The target was an anti-sigma factor antagonist from the Bacteroidota/Chlorobiota group: MGLIKIDELEKYVVVHLEGDFVSNDDINLLRSTLKSIAEKENNLTIVNLEKTNFLSSASMGVLLSSNAVFERNNGKLVLCKPNDYIRNLFKITKLDLILDIFPTQKEAEQKLEEFRKKEKL

Starting nanobody (both chains numbered sequentially): QVQLQESGGGLVQAGGSLRLSCVASGRIFDDDLMVWFRQAPGKERKFVAAIFQEYTFYAESVKGRFTISRDNAKNTVHLQMNSLKPEDTAVYYCHSMSLELLEDYWGKGTQVTVSS

Predicted complex (target, then binder):
């Protein structure tokens, strides 16, 4: 079972995914949560995977489609702190070529700040 | 088994356009990630564009100039390339990736040459 915890900060949102994202309920919750955030004014978002044990193929698909939804809403979605298993899945599937994935939350924050500066121009 | 065949490459002057096609001989699904890569001589293959369901993704160097699309009825993915530059010269490869099965397939490539 997966849990989603949201930490809304002044400049960005951190979405913590905890546990196993496998069931249809987990996948639907992830999709609806990220879509809701993408539609907000403050939609620069970090998905923190530090406590994520497993992502199903459908959950990876949701992260990929959500990336496009954020872009459509002039936001940005980045990921951080995948465990070794999840990091390898992103490499094997080539999702690391499309998604912005960082070893640390600080690096993810830096990416969002770069994006925010470009969008002001 | 999936076999991918690219077509539509050729020689074009800078500022011109080409449309690449990738026809799959096996079944591809909306849930498969379809990708165009390119490889210039002596360089590694680089991501160009991808399509997943109705969602599209582009390398920064091609945003606004290239458009990826899919025709599921014809089992075909297209890459419309506009405002071509000499830097776009490469062999373009079609790639499919099943996220569920962790299986991938590559086409044989089609040459695109952009002259100044």
């Amino acid at each position: 079972m997966g849990l989603i915890k949201i930490d809304e900060l002044e400049k960005y949102v951190v979405v913590h995914l905890e546990g196993d994202f496998v069931s249809n309920d987990d996948i639907n919750l992830l999709r609806s949560t990220l879509k809701s955030i993408a539609e907000k004014e403050n939609n620069l978002t970090i998905v923190n995977l530090e406590k994520t044990n497993f992502l199903s193929s459908a959950s990876m698909g949701v992260l990929l489609s959500s990336n496009a939804v954020f872009e459509r809403n002039n936001g940005k979605l980045v990921l951080c702190k995948p465990n070794d298993y999840i990091r390898n899945l992103f490499k094997i599937t080539k999702l690391d070529l499309i998604l912005d994935i960082f070893p640390t939350q600080k690096e993810a924050e830096q990416k969002l700040e770069e994006f925010r500066k470009k969008e002001k121009l | 088994q999936v076999q991918l065949q690219e077509s539509g490459g050729g020689l074009v002057q800078a500022g011109g356009s080409l449309r690449l096609s990738c026809v799959a001989s096996g079944r591809i699904f909306d849930d498969d990630l379809m990708v165009w890569f390119r490889q210039a001589p002596g360089k590694e293959r680089k991501f160009v564009a991808a399509i997943f369901q109705e969602y599209t993704f582009y390398a920064e160097s091609v945003k606004g100039r290239f458009t990826i699309s899919r025709d599921n009825a014809k089992n075909t993915v297209h890459l419309q390339m506009n405002s071509l530059k000499p830097e776009d010269t490469a062999v373009y490869y079609c790639h499919s990736m099943s996220l569920e099965l962790l299986e991938d397939y590559w086409g044989k490539g089609t040459q695109v040459t952009v002259s100044s």

All structures and binding outcomes were computed predictions, not measurements.

## Candidate 1: p.Asp104Glu

The predicted effect of p.Asp104Glu in CDR3 was stronger binding. Both acids formed a salt bridge with target Lys94, and glutamate's extra methylene may have let it reach the lysine more comfortably. Although binder Met97 lost contact with target Ile92, this candidate became the baseline.

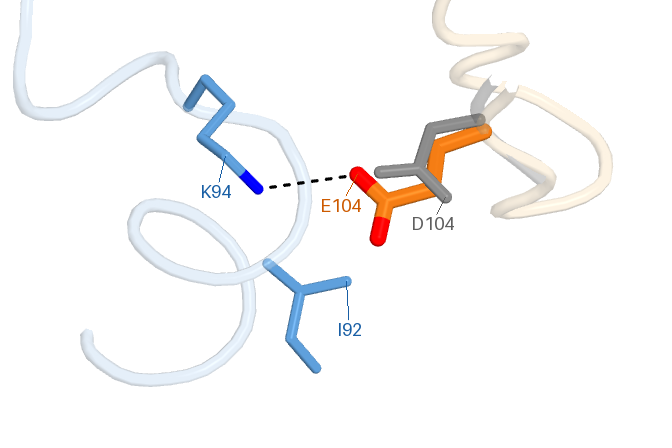
The p.Asp104Glu site, with the old side chain gray, the new one orange, and target Ile92 and Lys94 blue. Here and below, any dashes link polar atoms that lie close in one sampled model; the text follows the consensus of the predictions, so the two can differ.

## Candidate 2: p.Tyr55Met

Against p.Tyr55Met in CDR2, the baseline was predicted to remain by far the better binder. Tyrosine had rested on the target's helical Ser65, Ala68 and Val69, whereas the mutant could not be placed reliably. A flexible chain may have been a poor substitute for the flat ring.

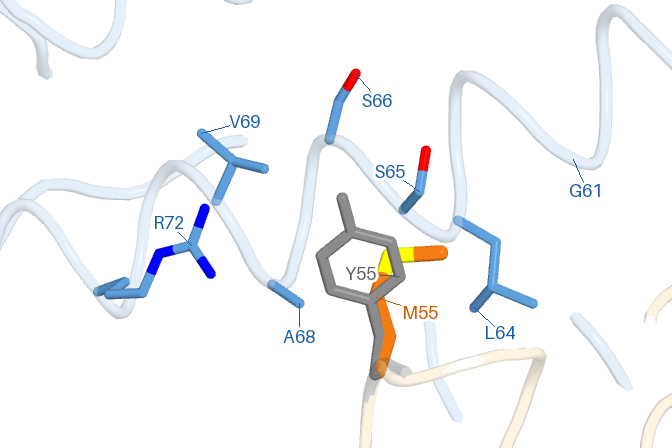
The p.Tyr55Met variant laid onto the baseline pose, near target Ser65, Ala68 and Val69.

## Candidate 3: p.Tyr55Phe

Set against the baseline, p.Tyr55Phe was about equal in predicted binding. Phenylalanine kept the contacts with target Ser65, Ala68 and Val69, suggesting that the six-membered ring mattered more than the hydroxyl. The baseline retained tyrosine.

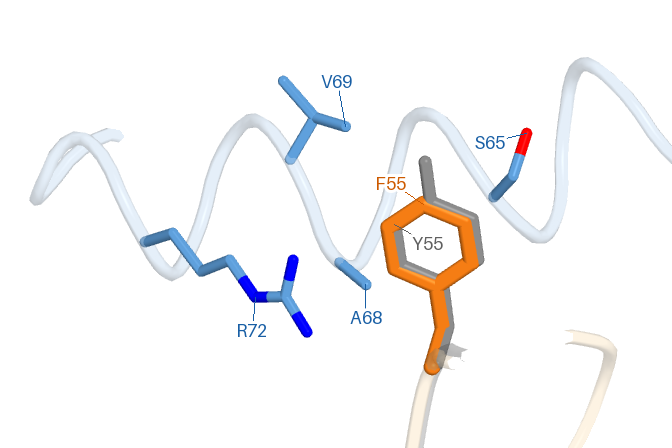
The p.Tyr55Phe site with target Ser65, Ala68, Val69 and Arg72.

## Candidate 4: p.Phe57Pro and p.Leu102Met

Grafting p.Phe57Pro and p.Leu102Met onto the baseline greatly loosened its modelled grip. CDR2's Phe57 had lain against target Leu64, Asn67, Ala68 and Ile98, and CDR3's Leu102 against target Leu89. No dependable binding arrangement emerged. Proline may have removed packing and distorted the backbone, but neither mutation was tested alone.

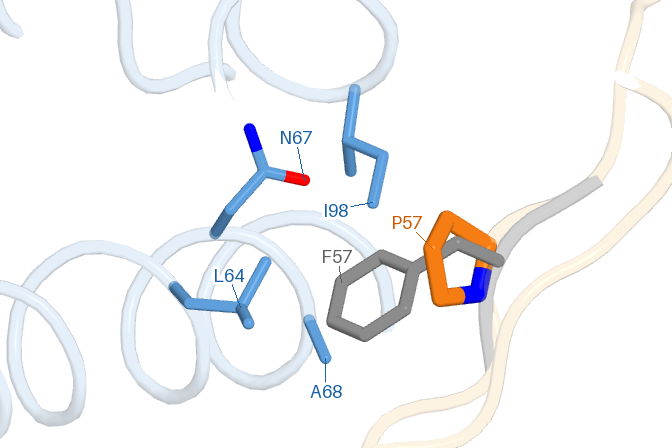
The p.Phe57Pro change laid onto the baseline pose, with target Leu64, Asn67, Ala68 and Ile98.

## Candidate 5: p.Tyr55Gln

The predicted effect of p.Tyr55Gln was much weaker binding. Without the ring on target Ser65, Ala68 and Val69, the nanobody's placement became uncertain. A flexible, polar amide probably covered these small side chains poorly.

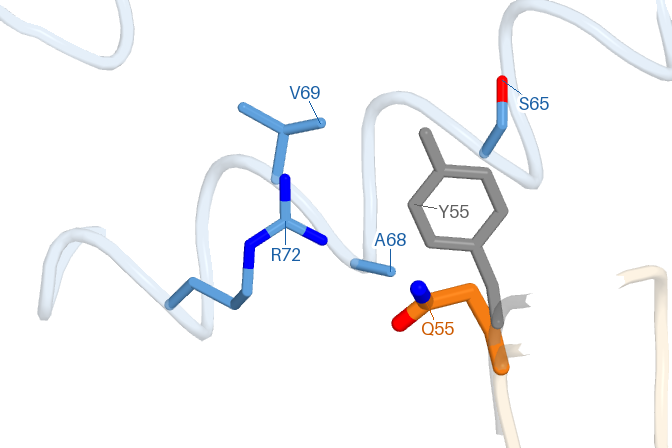
The p.Tyr55Gln site with target Ser65, Ala68, Val69 and Arg72.

## Candidate 6: p.Leu99Trp

With p.Leu99Trp in CDR3, the candidate was predicted to bind less well than the baseline. Leucine had touched target Thr93; tryptophan also reached target Ser57, Met60, Gly61, Leu64 and Leu95, and hydrogen-bonded to the Thr93 backbone. Binder His95 gained contact with target Lys94, while binder Leu102 left target Leu89. Accommodating the bulky indole may have cost more than its wider reach returned.

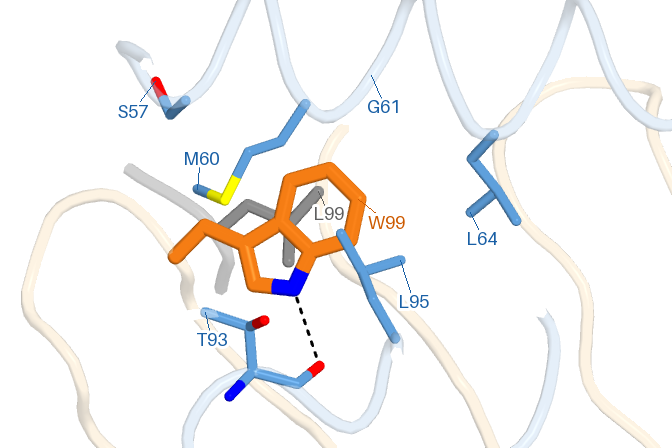
The p.Leu99Trp site with target Ser57, Met60, Gly61, Leu64, Thr93 and Leu95.

## Candidate 7: p.Met97Leu and p.Ser98Asn

Compared with the baseline, the CDR3 pair p.Met97Leu and p.Ser98Asn was far inferior in computed binding. Binder residue 97 still met target Thr93, and residue 98 had no persistent target contact in either form. The contacts did not explain the loss.

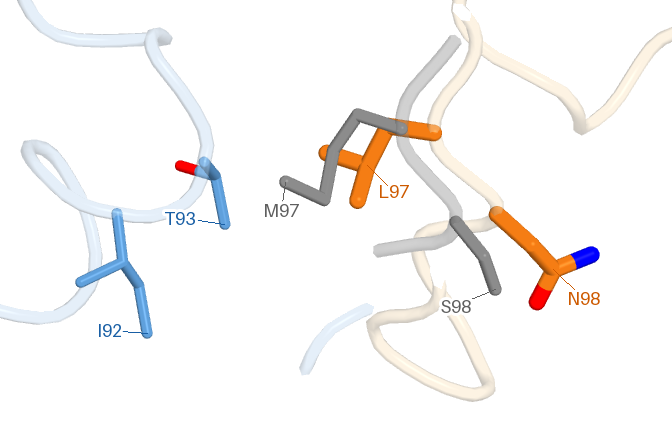
The p.Met97Leu and p.Ser98Asn sites with target Ile92 and Thr93.

## Candidate 8: p.Tyr55Val

Introducing p.Tyr55Val sharply weakened the baseline's predicted hold. Tyrosine's contacts with target Ser65, Ala68 and Val69 gave way to an unreliable pose. Short, branched valine probably could not span that surface, suggesting that hydrophobicity alone was insufficient.

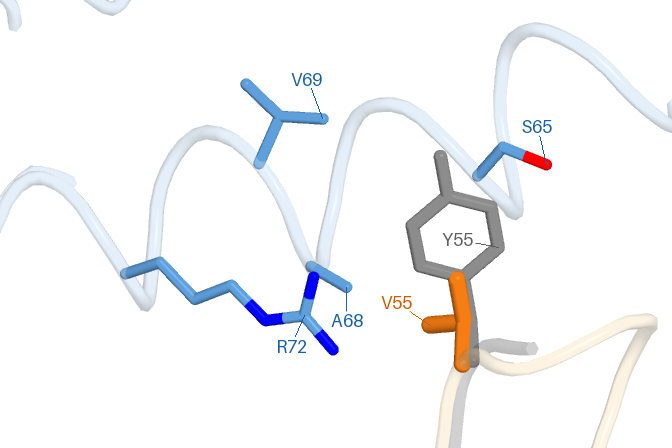
The p.Tyr55Val site with target Ser65, Ala68, Val69 and Arg72.

## Candidate 9: p.Tyr55Ile and p.Phe57Trp

Combining p.Tyr55Ile with p.Phe57Trp was predicted to make binding much weaker. The original rings had together covered target Leu64, Ser65, Asn67, Ala68, Val69 and Ile98; the mutant found no convincing fit. Losing one ring, enlarging the other, or both could have been responsible.

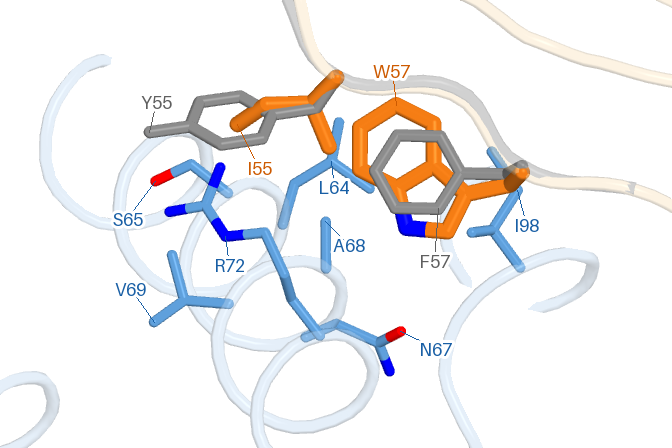
The p.Tyr55Ile and p.Phe57Trp changes laid onto the baseline pose, near target Leu64, Ala68, Val69 and Ile98.

## Candidate 10: p.Phe29Glu and p.Leu101Thr

With p.Phe29Glu in CDR1 and p.Leu101Thr in CDR3, the candidate was predicted to outperform the baseline as a binder. Neither position steadily touched the target before or after, so direct contacts offered no explanation. More polar side chains may have favored useful loop conformations, though neither mutation could be credited separately. Both joined p.Asp104Glu in the baseline.

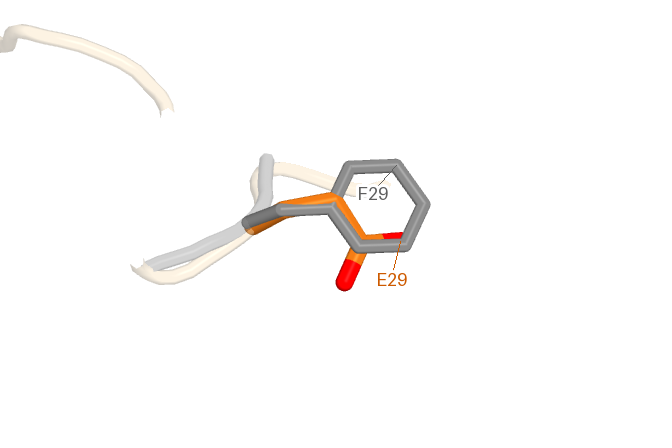
The p.Phe29Glu site, with no target residue close enough to draw.

## Candidate 11: p.Leu33Met

Set against the new baseline, p.Leu33Met in CDR1 was inferior in predicted binding. The side chain traded contact with target Ile98 for target Leu95, while binder Trp106 came against target Lys94. Those gains apparently did not replace branched leucine's fit against Ile98.

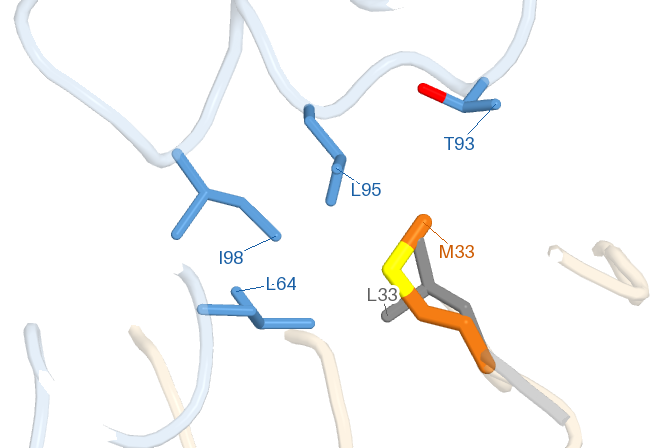
The p.Leu33Met site with target Leu64, Thr93, Leu95 and Ile98.

## Candidate 12: p.Tyr55His

Grafting p.Tyr55His onto the baseline greatly loosened its computed grip. Tyrosine in this baseline contacted target Ser65, Ala68, Val69 and Arg72. Histidine kept the first two and hydrogen-bonded to Arg72, but lost Val69. Its smaller, more polar ring probably supplied too little nonpolar surface.

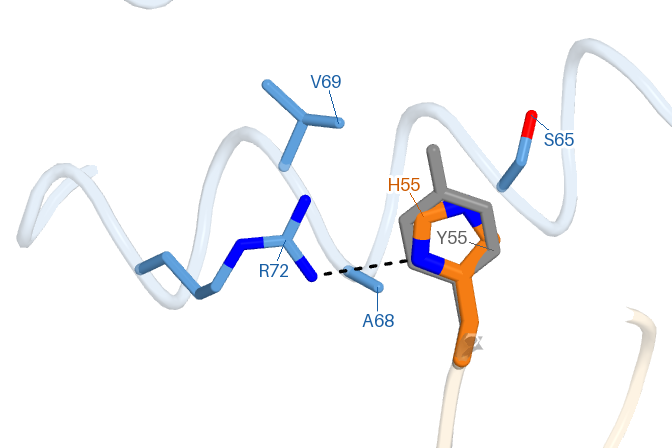
The p.Tyr55His site with target Ser65, Ala68, Val69 and Arg72.

## Candidate 13: p.Glu54Thr and p.Phe57Val

Together, p.Glu54Thr and p.Phe57Val in CDR2 were expected to make binding far weaker. Binder Glu54 had only grazed target Arg72, whereas Phe57 had sat against target Leu64, Asn67, Ala68 and Ile98. The mutant's position remained unresolved. Ring loss seemed a plausible cause, but the pairing left that unproven.

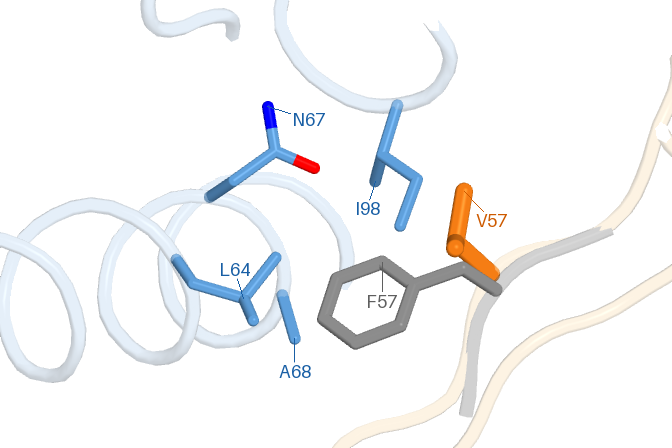
The p.Phe57Val change laid onto the baseline pose, with target Leu64, Asn67, Ala68 and Ile98.

## Candidate 14: p.Phe57Met

Against p.Phe57Met, the baseline was predicted to remain much the better binder. Methionine retained target Leu64 and Ala68 but lost Asn67 and Ile98. New packing of binder Leu33 against target Leu64, and binder Lys63 against target Glu71, did not compensate. Phenylalanine's breadth appeared useful for bridging the two helical segments.

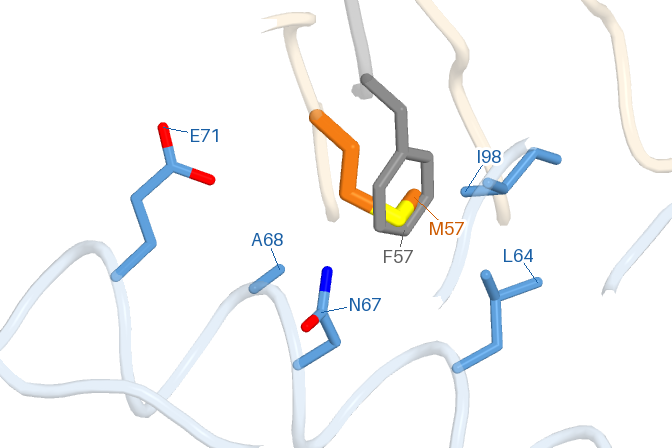
The p.Phe57Met site with target Leu64, Asn67, Ala68, Glu71 and Ile98.

## Candidate 15: p.Leu99Ile

Beside the baseline, p.Leu99Ile was far inferior in modelled binding. Leucine had contacted target Thr93 and Leu95; isoleucine met target Ser57 instead, and binder Phe37 lost target Lys94. Together with the tryptophan result, this suggested that the site depended on leucine's particular shape.

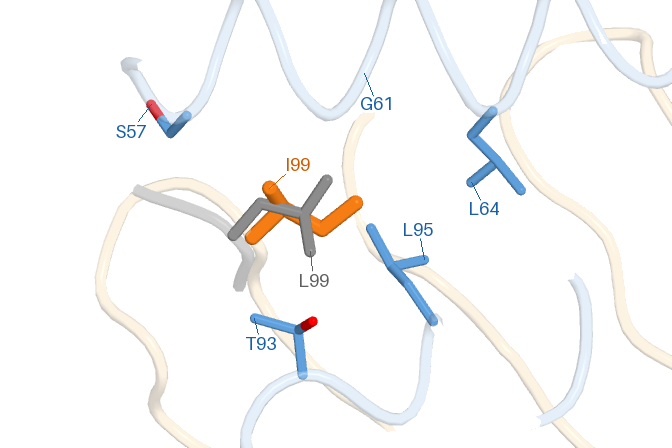
The p.Leu99Ile site with target Ser57, Gly61, Leu64, Thr93 and Leu95.

## Candidate 16: p.Phe52Tyr and p.Tyr55Thr

Adding p.Phe52Tyr and p.Tyr55Thr in CDR2 severely weakened the baseline's predicted hold. Binder Phe52 had covered target Gly61 and Leu64, and binder Tyr55 the target's Ser65, Ala68, Val69 and Arg72. The mutant yielded no trustworthy arrangement. This matched earlier ring losses at position 55, leaving the effect of the new hydroxyl at 52 unknown.

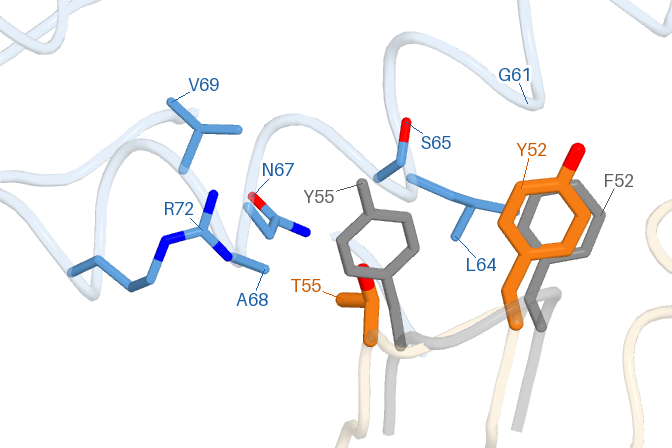
The p.Phe52Tyr and p.Tyr55Thr sites near target Gly61, Leu64, Ser65, Ala68 and Val69.

## The final design

Candidate 10, carrying p.Phe29Glu, p.Leu101Thr and p.Asp104Glu, was the best overall. It was predicted to bind far better than the starting nanobody, with moderate confidence in the modelled interface.

Final sequence: QVQLQESGGGLVQAGGSLRLSCVASGRIEDDDLMVWFRQAPGKERKFVAAIFQEYTFYAESVKGRFTISRDNAKNTVHLQMNSLKPEDTAVYYCHSMSLETLEEYWGKGTQVTVSS

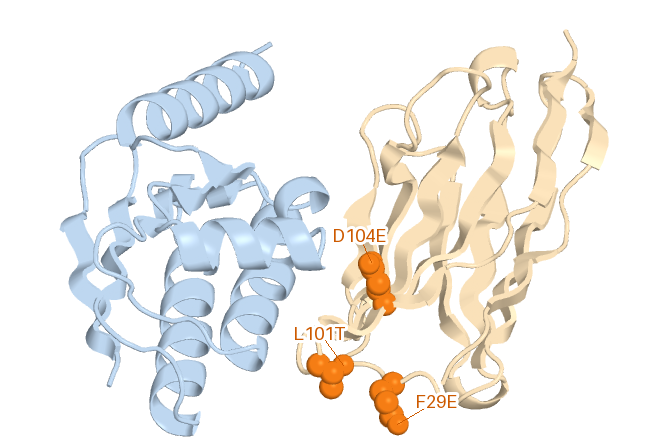
The final complex, with the target pale blue, the binder pale orange and the mutated side chains as orange spheres.

## What the predictions favored

The predictions favored an aromatic CDR2 against the target's helical surface from Gly61 to Arg72: phenylalanine at binder position 57 and tyrosine or phenylalanine at 55, alongside Phe52, which was never varied alone. Leucine was preferred at binder position 33, against target Ile98, and at 99, against target Thr93 and Leu95. Glutamate at 104 was favored over aspartate opposite target Lys94, and the binder's polar pair Glu29 and Thr101 was predicted to help without steady target contact.

The nanobody framework contributed contacts that were never tested by mutation. Its Phe37 and Phe47 covered target Lys94, Leu97 and Ile98, while its Glu60 and Lys63 formed salt bridges with target Lys118 and Glu71, respectively.

In the binder, the predictions argued against histidine or nonaromatic residues at 55, methionine at 33 or 57, tryptophan or isoleucine at 99, and the leucine–asparagine pair at 97 and 98. They favored preserving the shape of the packed side chains, even over replacements that added contacts or hydrogen bonds.